# Fitting a minibinder to the RNA methyltransferase RlmN

A leucine lies at the heart of this site, its hydrocarbon side chain surrounded by a mix of oily and charged neighbours. It belongs to the target, a probable dual-specificity RNA methyltransferase RlmN from Bacteroidota.

Target sequence: MESCKKDIRNITREELALLFEKNSSPKFRINQVLEWIWKHYESDFNKMTNIGANDIDFLNKNFIINKLEISTFTTSVDGTIKFLFEIDKNRVVEGVLIPQLNRLTACISSQVGCSLACKFCATGKLKMYRNLTAGEIYDQVFSINRYAIKKFKKPITNIVFMGMGEPLLNVKNVLTSINYITGSYGMGMSAKRITVSTVGITKIIRKIADMNPNFNLAISLHAANNTTRNEIMEINKSNNLEDLQDALTYFYKKTAIKPTYEYVLLKGINDSIEDAKKLITFCRKIPSKVNLIEYNKVENTPYEKTGIKRTKLFLDTLEKNNILVKFRRSRGEDIGAACGQLATQNK

Starting binder, 88 residues: NTEKKIKKLIKELKKLEKKLDKVLDDDDDDDDFEKFLDLLEEFHEVFQELVEVLNKSNINFEEVIKKYSKPIPFLFFFFFVVLSFFKQ

Folding the sequences together gives this model.
């Protein structure tokens, strides 16, 4: 790795324009280079055949491209595939491909951390945490899509930011990656096929609404009363359900996008009929959807799966009350794949 | 010396939080959104530097948060809370 060179994928368009002007390079060259990097997924500047030799020399002198590559993958008995992308010797990013009937969903990560560090902040394991760059986010999507084409003879159909990390703490890189995933200089995928998940950072949800995004928003809700949500989600102590409803009402009014509420059923915690009634009330404030999710048992957690009978009763209660709900069974549990789960870190 | 560096980083995070709060509470403005993105990234960079100092010094991150959480209320606490939730 050339430590003196910047990764061109981390440079803003404005910053790159200044550097190209300094090199007496034509400004339109930026669009050509970006198309090679993102649309053609090329990392060797020398292979960019419509770029003149002086500009190639400039690019090689000042920049590198560091791609994440699939290091290994594991396939579940249910067809779910977990991919590992090595960041360095201590950190891996997990991506998941979930085939289901007519859908191929890529579940990708926005941040990386040492999931084994959650036990001891005193041991300094928090040092391993960082935001993924837009390039690293794009690498996950591109690599999983290429695998999908090779394995399933069709491209991925949906992208969900439900892997490692909180996307709204990495807003800049998440939005930049979405621009290239959806843009003409990249994959050209419809933004309506992209879902950004969040634990509910209310002030940031409001700010995102103001930019009028075209991607979908999912909320890691998991309980529709403050007492229960405080117990299972620390965020609720500073971003309670009333604040969350207000932010989501603002978001819907600005964007007309129906949020999706993710609700992992936890035995004896959030799975009562009273809990279902509170969820119904929460859902009716604005047009919305519910994903009711089977819990993937994770070591060192106090949670257990809700039983089949209780799950059916909860689901039937929602449906009887005309809630748009979809039940999702656990996927990839045998290989530790945990897309959209309550405790997706560590597994 | 290490404690002095920690105090400097905490002071910087406090300044960034105040700027973030202002940008997050203001009305729609194209400049405000780009400024929000830049401030959030800068906050994250300073936060990462704090983490590095704490790890090199074998100092408990939870102790630092408890000691300084009042000077850096919402965004720093929120950041810690999100990370601790994903650890569980």
């Amino acid at each position: 790795m050339e430590s003196c060179k910047k990764d061109i994928r981390n440079i803003t368009r404005e910053e790159l324009a200044l550097l190209f002007e300094k090199n007496s390079s034509p400004k339109f060259r930026i669009n050509q280079v970006l198309e090679w990097i993102w649309k053609h997924y090329e990392s060797d500047f020398n292979k960019m055949t419509n770029i003149g030799a002086n500009d190639i020399d400039f690019l090689n002198k000042n920049f590198i491209i560091n791609k994440l590559e699939i290091s290994t993958f594991t396939t579940s008995v249910d067809g779910t595939i977990k991919f590992l992308f090595e960041i360095d010797k201590n950190r891996v990013v997990e991506g998941v491909l979930i085939p289901q009937l007519n859908r191929l969903t890529a579940c990708i990560s926005s941040q990386v951390g040492c999931s084994l560090a959650c036990k001891f902040c005193a041991t300094g394991k928090l040092k391993m945490y960082r935001n993924l760059t837009a390039g690293e986010i794009y690498d996950q999507v591109f690599s999983i899509n290429r695998y999908a084409i090779k394995k399933f003879k069709k491209p991925i159909t949906n992208i969900v930011f439900m892997g490692m990390g909180e996307p709204l703490l990495n807003v800049k890189n998440v939005l930049t990656s979405i621009n290239y995933i959806t843009g003409s200089y990249g994959m050209g995928m419809s933004a309506k096929r992209i879902t950004v998940s969040t634990v509910g950072i209310t002030k940031i949800i409001r700010k995102i609404a103001d930019m009028n995004p075209n991607f979908n928003l999912a909320i890691s809700l998991h309980a529709a009363n403050n007492t229960t949500r405080n117990e299972i989600m620390e965020i609720n102590k500073s971003n309670n359900l009333e604040d969350l409803q207000d932010a989501l009402t603002y978001f819907y009014k600005k964007t007309a996008i129906k949020p999706t509420y993710e609700y992992v059923l936890l035995k004896g915690i959030n799975d009562s009929i009273e809990d279902a009634k509170k969820l119904i009330t929460f859902c009716r404030k604005i047009p919305s959807k519910v994903n009711l999710i089977e819990y993937n048992k994770v070591e060192n957690t106090p949670y257990e799966k809700t039983g089949i009978k209780r799950t059916k009763l909860f689901l039937d209660t929602l449906e009887k009350n005309n809630i748009l709900v979809k039940f999702r069974r656990s996927r990839g549990e045998d290989i530790g794949a945990a897309c959209g789960q309550l405790a997706t870190q560590n597994k | 010396n290490t404690e002095k560096k920690i105090k400097k980083l905490i002071k910087e995070l406090k300044k960034l939080e105040k700027k973030l709060d202002k940008v997050l509470d203001d009305d729609d403005d194209d400049d405000d959104f780009e400024k929000f993105l830049d401030l959030l990234e800068e906050f994250h960079e300073v936060f990462q530097e704090l983490v590095e100092v704490l790890n090199k010094s074998n100092i408990n991150f939870e102790e630092v948060i408890k000691k300084y959480s009042k000077p850096i209320p919402f965004l720093f606490f929120f950041f810690f809370v999100v990370l601790s939730f994903f650890k569980q």

That leucine is Leu169, and the binder's helices 2 and 4 both reach it. Below, residues numbered up to 88 are the binder's, and higher numbers are the target's. All structures and binding outcomes here come from computation, and none has been measured. Each trial alters the template, meaning the best design so far.

## Helix 2 and the tip of helix 4

Does His44Gln favour or disfavour binding?

It is predicted to disfavour binding. In helix 2, His44 rests against the target's Tyr129 and Asn131 and hydrogen-bonds to the latter. Glutamine keeps that bond and adds one to the Leu169 backbone, but loses the packing, and the binder shifts. The flat ring seems to offer a fit that a flexible amide cannot.

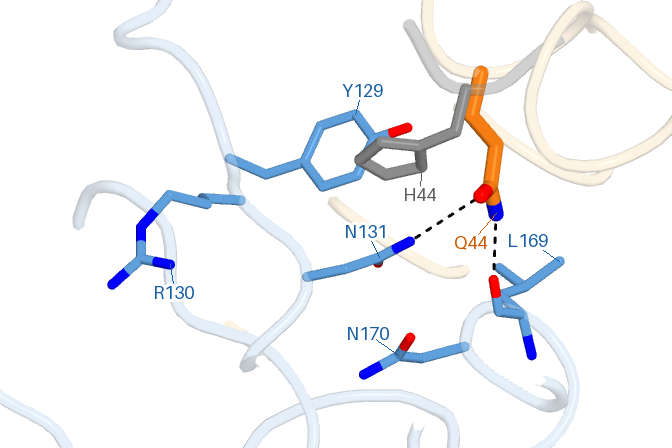
His44Gln near the target's Tyr129, Asn131 and Leu169, with the old side chain gray, the new one orange and target residues blue. Dashes in these pictures mark polar contacts in a single prediction; the text follows the consensus of the predictions, so the two can differ.

Does His44Gln + Phe85Lys + Lys87Gly bring stronger binding than the template's?

No, modelled binding weakens. Gln44 again bonds to Asn131 without the ring's packing. In helix 4, Lys85 gains a salt bridge to Glu166 and contact with Val199, while position 87 stays marginal. The binder moves, and Leu37 and Leu40 leave Val171. Since His44Gln is unfavourable alone, the other substitutions cannot be judged separately.

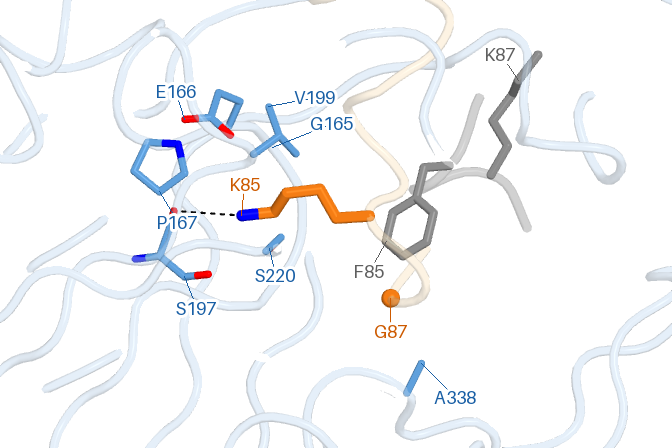
Phe85Lys and Lys87Gly near the target's Glu166, Val199 and Ala338, with the old binder laid onto the new pose.

Is Leu37Arg + Leu83Met worth pursuing?

Not for binding, which is predicted to be about unchanged, so the template stays. Arg37 in helix 2 keeps leucine's contact with Lys172 but drops Val171, and Met83 in helix 4 gives up Leu126 and Tyr129. In the shifted pose Phe74 reaches Leu169 and Ile204, which may offset those losses.

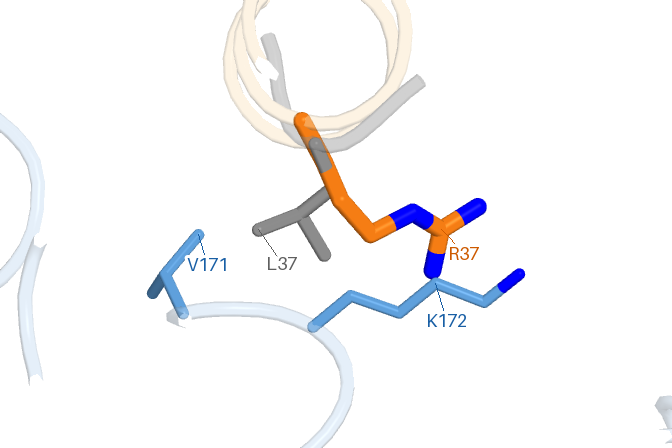
Leu37Arg beside the target's Val171 and Lys172.

What is the call on Phe86Tyr: keep, cut or indifferent?

Keep; predicted binding improves, and this becomes the template. Near the tip of helix 4, Phe86 lies against Gly165, whereas tyrosine only grazes Ala117, Cys118 and Lys125. Those contacts do not explain the gain. It may come from the accompanying shift, which brings Asp21 into a salt bridge with Lys203, Phe74 onto Ile204 and Phe76 onto Glu234.

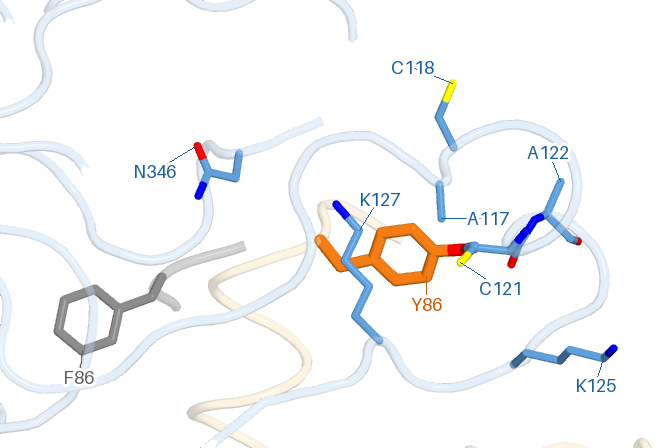
Phe86Tyr near the target's Ala117, Cys118 and Lys125, with the old binder laid onto the new pose.

## The aromatic faces of helices 2 and 4

Is Leu37Phe + Phe77Asp + Leu83Lys bad news for binding?

No, the prediction is good news, and all three enter the template. Phe37 keeps Val171 and Lys172 and extends to hydrophobic Leu175 and Met211. In helix 4, Asp77 gives up phenylalanine's contact with Leu169, stays against Ile201 and Ile235, and hydrogen-bonds to Ser238 and Asn239. Position 83, by now without a steady partner, gains a salt bridge to Glu234. Each new side chain plausibly suits its surroundings, but none can be credited alone.

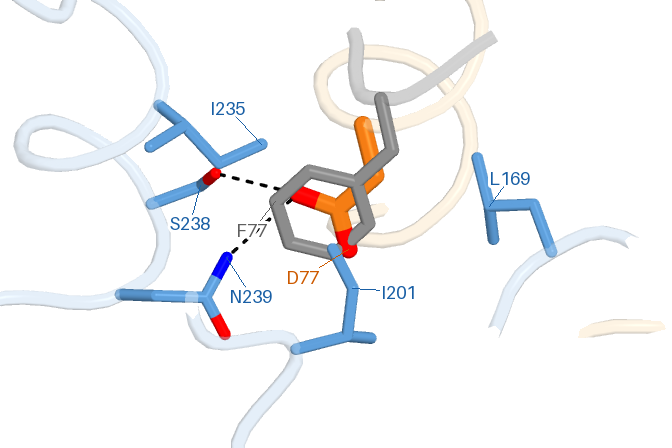
Phe77Asp among the target's Leu169, Ile201, Ile235, Ser238 and Asn239.

How does binding fare with Phe36Gln?

It is impaired in the model. Phe36 in helix 2 spreads over Val171, Ile204, Lys207 and Met211, while glutamine offers only a hydrogen bond to Lys207. A polar bond to a flexible lysine is probably poor payment for uncovering this largely hydrophobic patch.

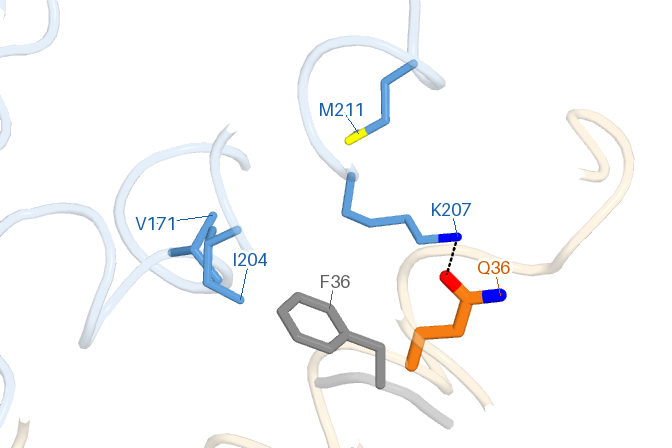
Phe36Gln facing the target's Val171, Ile204, Lys207 and Met211.

Does Phe33Asn + Val81Ile help or hinder binding?

It is predicted to hinder. In helix 2, Asn33 still touches Lys207 and Met211 and adds a hydrogen bond to the lysine. In helix 4, Ile81 keeps Glu166 and Leu169 and trades Tyr129 for Val199, Ile201 and Ile235. Neither looks harmful locally, but Phe36 slips off Val171 and Met211. Which substitution is responsible remains unclear.

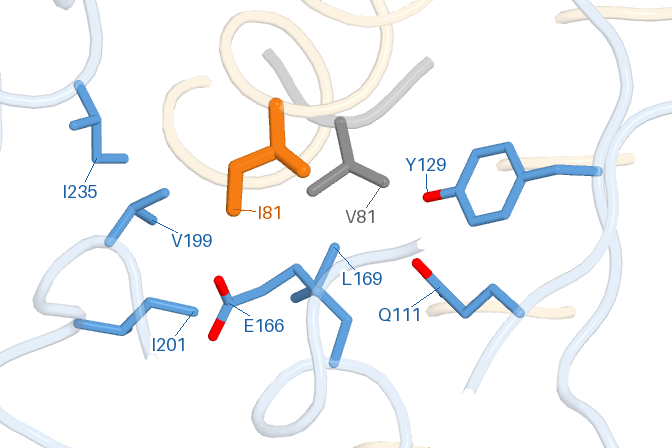
Val81Ile among the target's Tyr129, Glu166, Leu169, Val199, Ile201 and Ile235.

Does Phe80Arg + Phe85Gly make the binder hold more tightly than the template?

No, computed binding weakens. Arg80 swaps a ring's contacts with Val199, Glu234 and Ile235 for a salt bridge to Glu234. Phe85, which in this template nestles among Gln111, Val112, Gly113, Tyr129, Met164 and Gly165, becomes a glycine with no lasting contact, and the pose shifts. Lost packing is a likely cause, and glycine may also loosen helix 4.

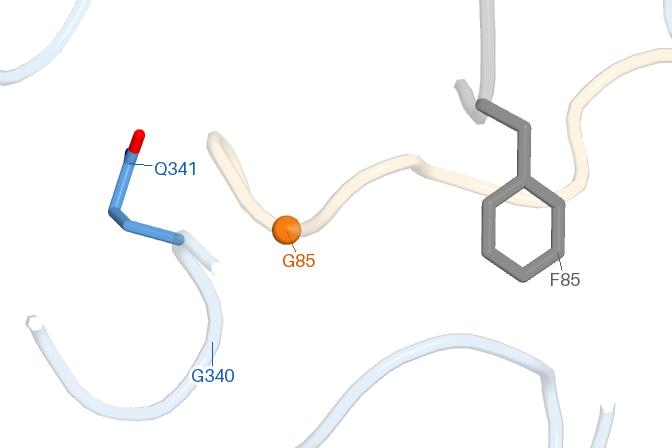
Phe85Gly near the target's Gly340 and Gln341, with the old binder laid onto the new pose.

Does Leu40Ile + Phe74His + Phe85Ala deserve following up?

No, it is predicted to bind far worse. In the template, Leu40 of helix 2 covers Leu169 and Ile204, Phe74 of helix 4 meets Lys203 and Ile204, and Phe85 fills its niche. The variant cannot be placed reliably on the target, so its contacts are unknown. Reshaping several hydrophobic contacts at once may be too much.

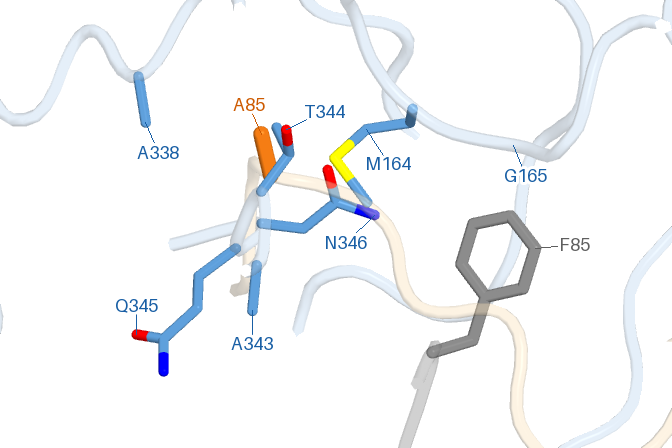
Phe85Ala near the target's Met164, Gly165 and Gln345, with the variant laid onto the earlier design's pose.

## The loops and the surrounding helical contacts

Keep, cut or indifferent: where does Asp29Glu fall?

Indifferent; predicted binding is flat, and the template stands. This position lies in the loop between helices 1 and 2, where neither acid makes steady contact with the target. A slightly longer side chain of the same charge apparently changes little.

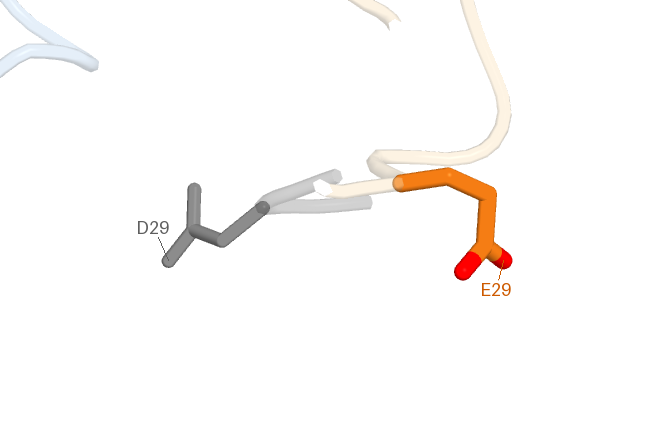
Asp29Glu, with the old binder laid onto the new pose and no target residue near enough to draw.

Is Phe33Leu + Phe76His bad news for the binder?

It is neither good nor bad in the prediction, and is not adopted. Leu33 preserves the contacts with Lys207 and Met211. His76 in helix 4 stays against Glu234 and Ser238, loses Lys237 and hydrogen-bonds to the serine, which suits this polar surface. Phe36 again leaves Val171 and Met211, so that slip alone may not explain the decline with Phe33Asn + Val81Ile.

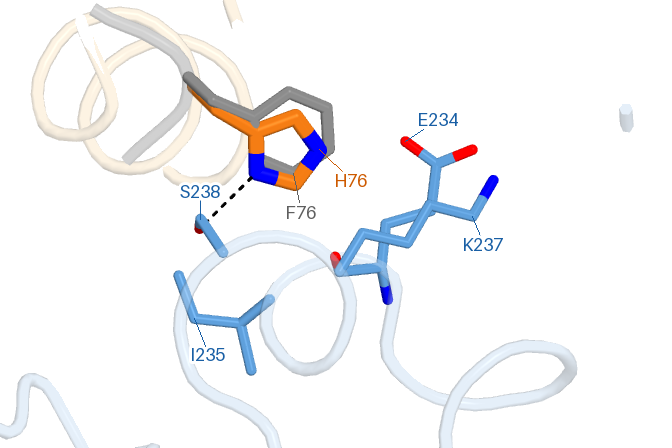
Phe76His beside the target's Glu234, Lys237 and Ser238.

What is the binding outcome of Glu17Leu + Glu52Lys + Phe78Leu?

Modelled binding is severely impaired. Leu17 in helix 1 cannot make glutamate's salt bridge to Lys203. Lys52 in helix 2 still touches Met128, and Leu78 in helix 4 still touches Leu169. The binder shifts, Leu40 leaves Ile204, and His44 trades its bond to Asn131 for others. Removing two acids may be costly against a lysine-rich site, as may shrinking the ring at Leu169, but the contacts do not fully account for so large a drop.

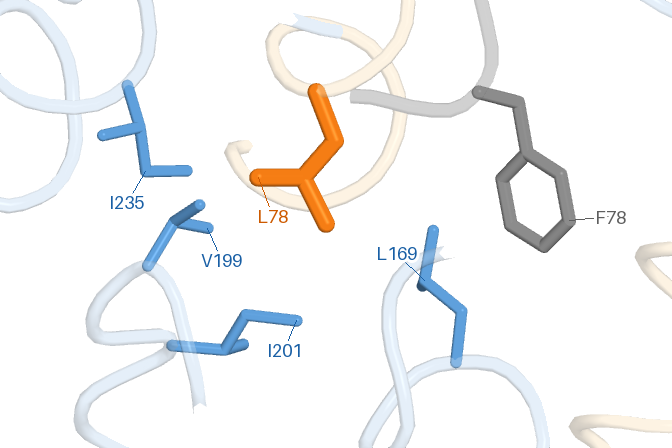
Phe78Leu near the target's Leu169, Val199, Ile201 and Ile235, with the old binder laid onto the new pose.

Is Tyr86Val + Gln88Met favourable or unfavourable for binding?

Neither, by prediction, so the template is unchanged. Tyr86 here hydrogen-bonds to the Gly124 backbone and leans on Lys125 and Lys127, while valine touches Ala343 instead. At the chain's end, Met88 replaces a glancing glutamine, forms backbone hydrogen bonds with Met162, Gly163, Gly340 and Gln341, and lies against Met162, Thr198 and Val199. Gains and losses may cancel, or contacts at a mobile terminus may be worth little.

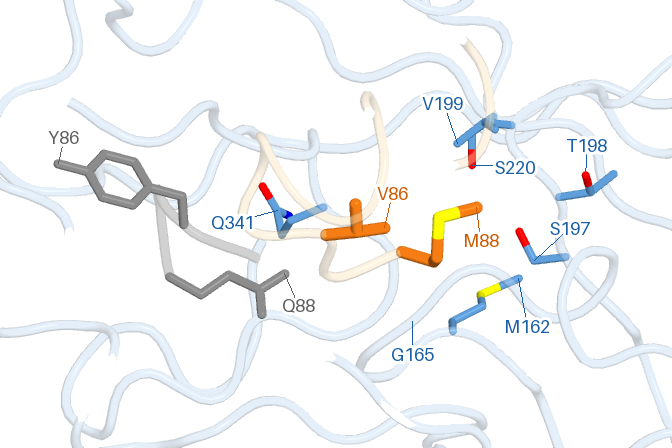
Gln88Met and Tyr86Val near the target's Met162, Thr198, Val199 and Gln341, with the old binder laid onto the new pose.

Does Leu40Tyr + Leu54Phe bring stronger binding than the template's?

Yes, stronger binding is predicted, and both are carried forward. Tyr40 keeps leucine's hold on Leu169 and Ile204, adds Val171 and hydrogen-bonds to the Leu168 backbone. Further along helix 2, Phe54 merely brushes Lys125, where leucine had no steady contact. His44 gains bonds to Tyr129 and the Leu169 backbone, though helix 1 loses some grip on Lys203 and Lys207. Tyrosine, with a ring for the oily patch and a hydroxyl for the backbone, is the likelier contributor, but it is not tested alone.

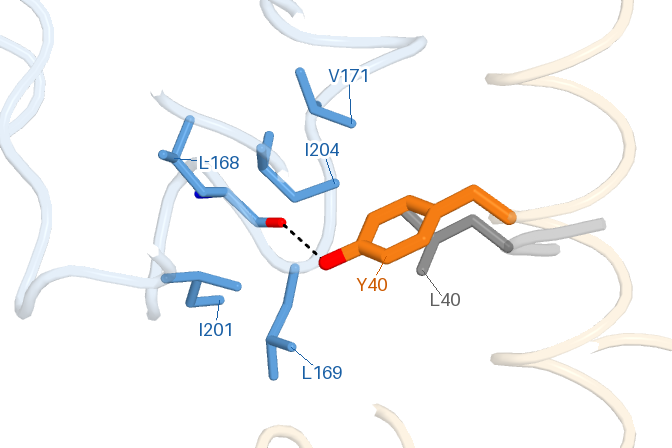
Leu40Tyr among the target's Leu168, Leu169, Val171, Ile201 and Ile204.

## The whole interface

The best design carries Leu37Phe + Leu40Tyr + Leu54Phe + Phe77Asp + Leu83Lys + Phe86Tyr. It is predicted to bind far better than the starting binder, with a confidently modelled interface.

Final sequence: NTEKKIKKLIKELKKLEKKLDKVLDDDDDDDDFEKFFDLYEEFHEVFQELVEVFNKSNINFEEVIKKYSKPIPFLFDFFFVVKSFYKQ

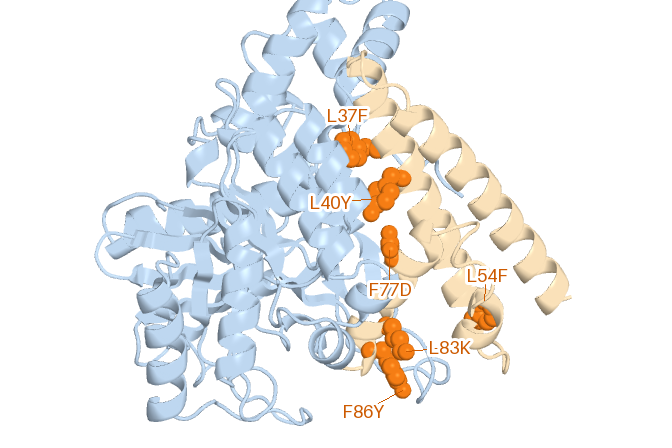
The final complex, with the target pale blue, the binder pale orange and side chains that differ from the start as orange spheres.

What does this target want from a binder?

The predictions favour large hydrophobic side chains on helix 2, covering the target's Leu169, Val171, Leu175, Ile204 and Met211. Phe36 has the most direct support, Phe37 and Tyr40 belong to improved combinations, and leucine appears tolerable at position 33. Position 44 prefers histidine to glutamine, probably because it both packs and hydrogen-bonds near Tyr129 and Asn131.

On helix 4, the favoured design keeps Phe78 and Val81 against Leu169, with rings at positions 74, 80 and 85. Tyrosine outperforms phenylalanine at 86, although it has no steady target contact in the final model. Polar side chains fit where they have partners: the binder's Asp77 with Ser238 and Asn239, Lys83 with Glu234, Glu17 with Lys203, and Asp38 and Glu41 with Lys172.

The predictions argue against trading a well-seated ring for a lone polar bond over the hydrophobic patch. They also counsel caution about shrinking Phe85 or removing acids near the target's lysines, though those changes occur only in combinations. Extra contacts at the binder's terminus are no guarantee of better predicted binding.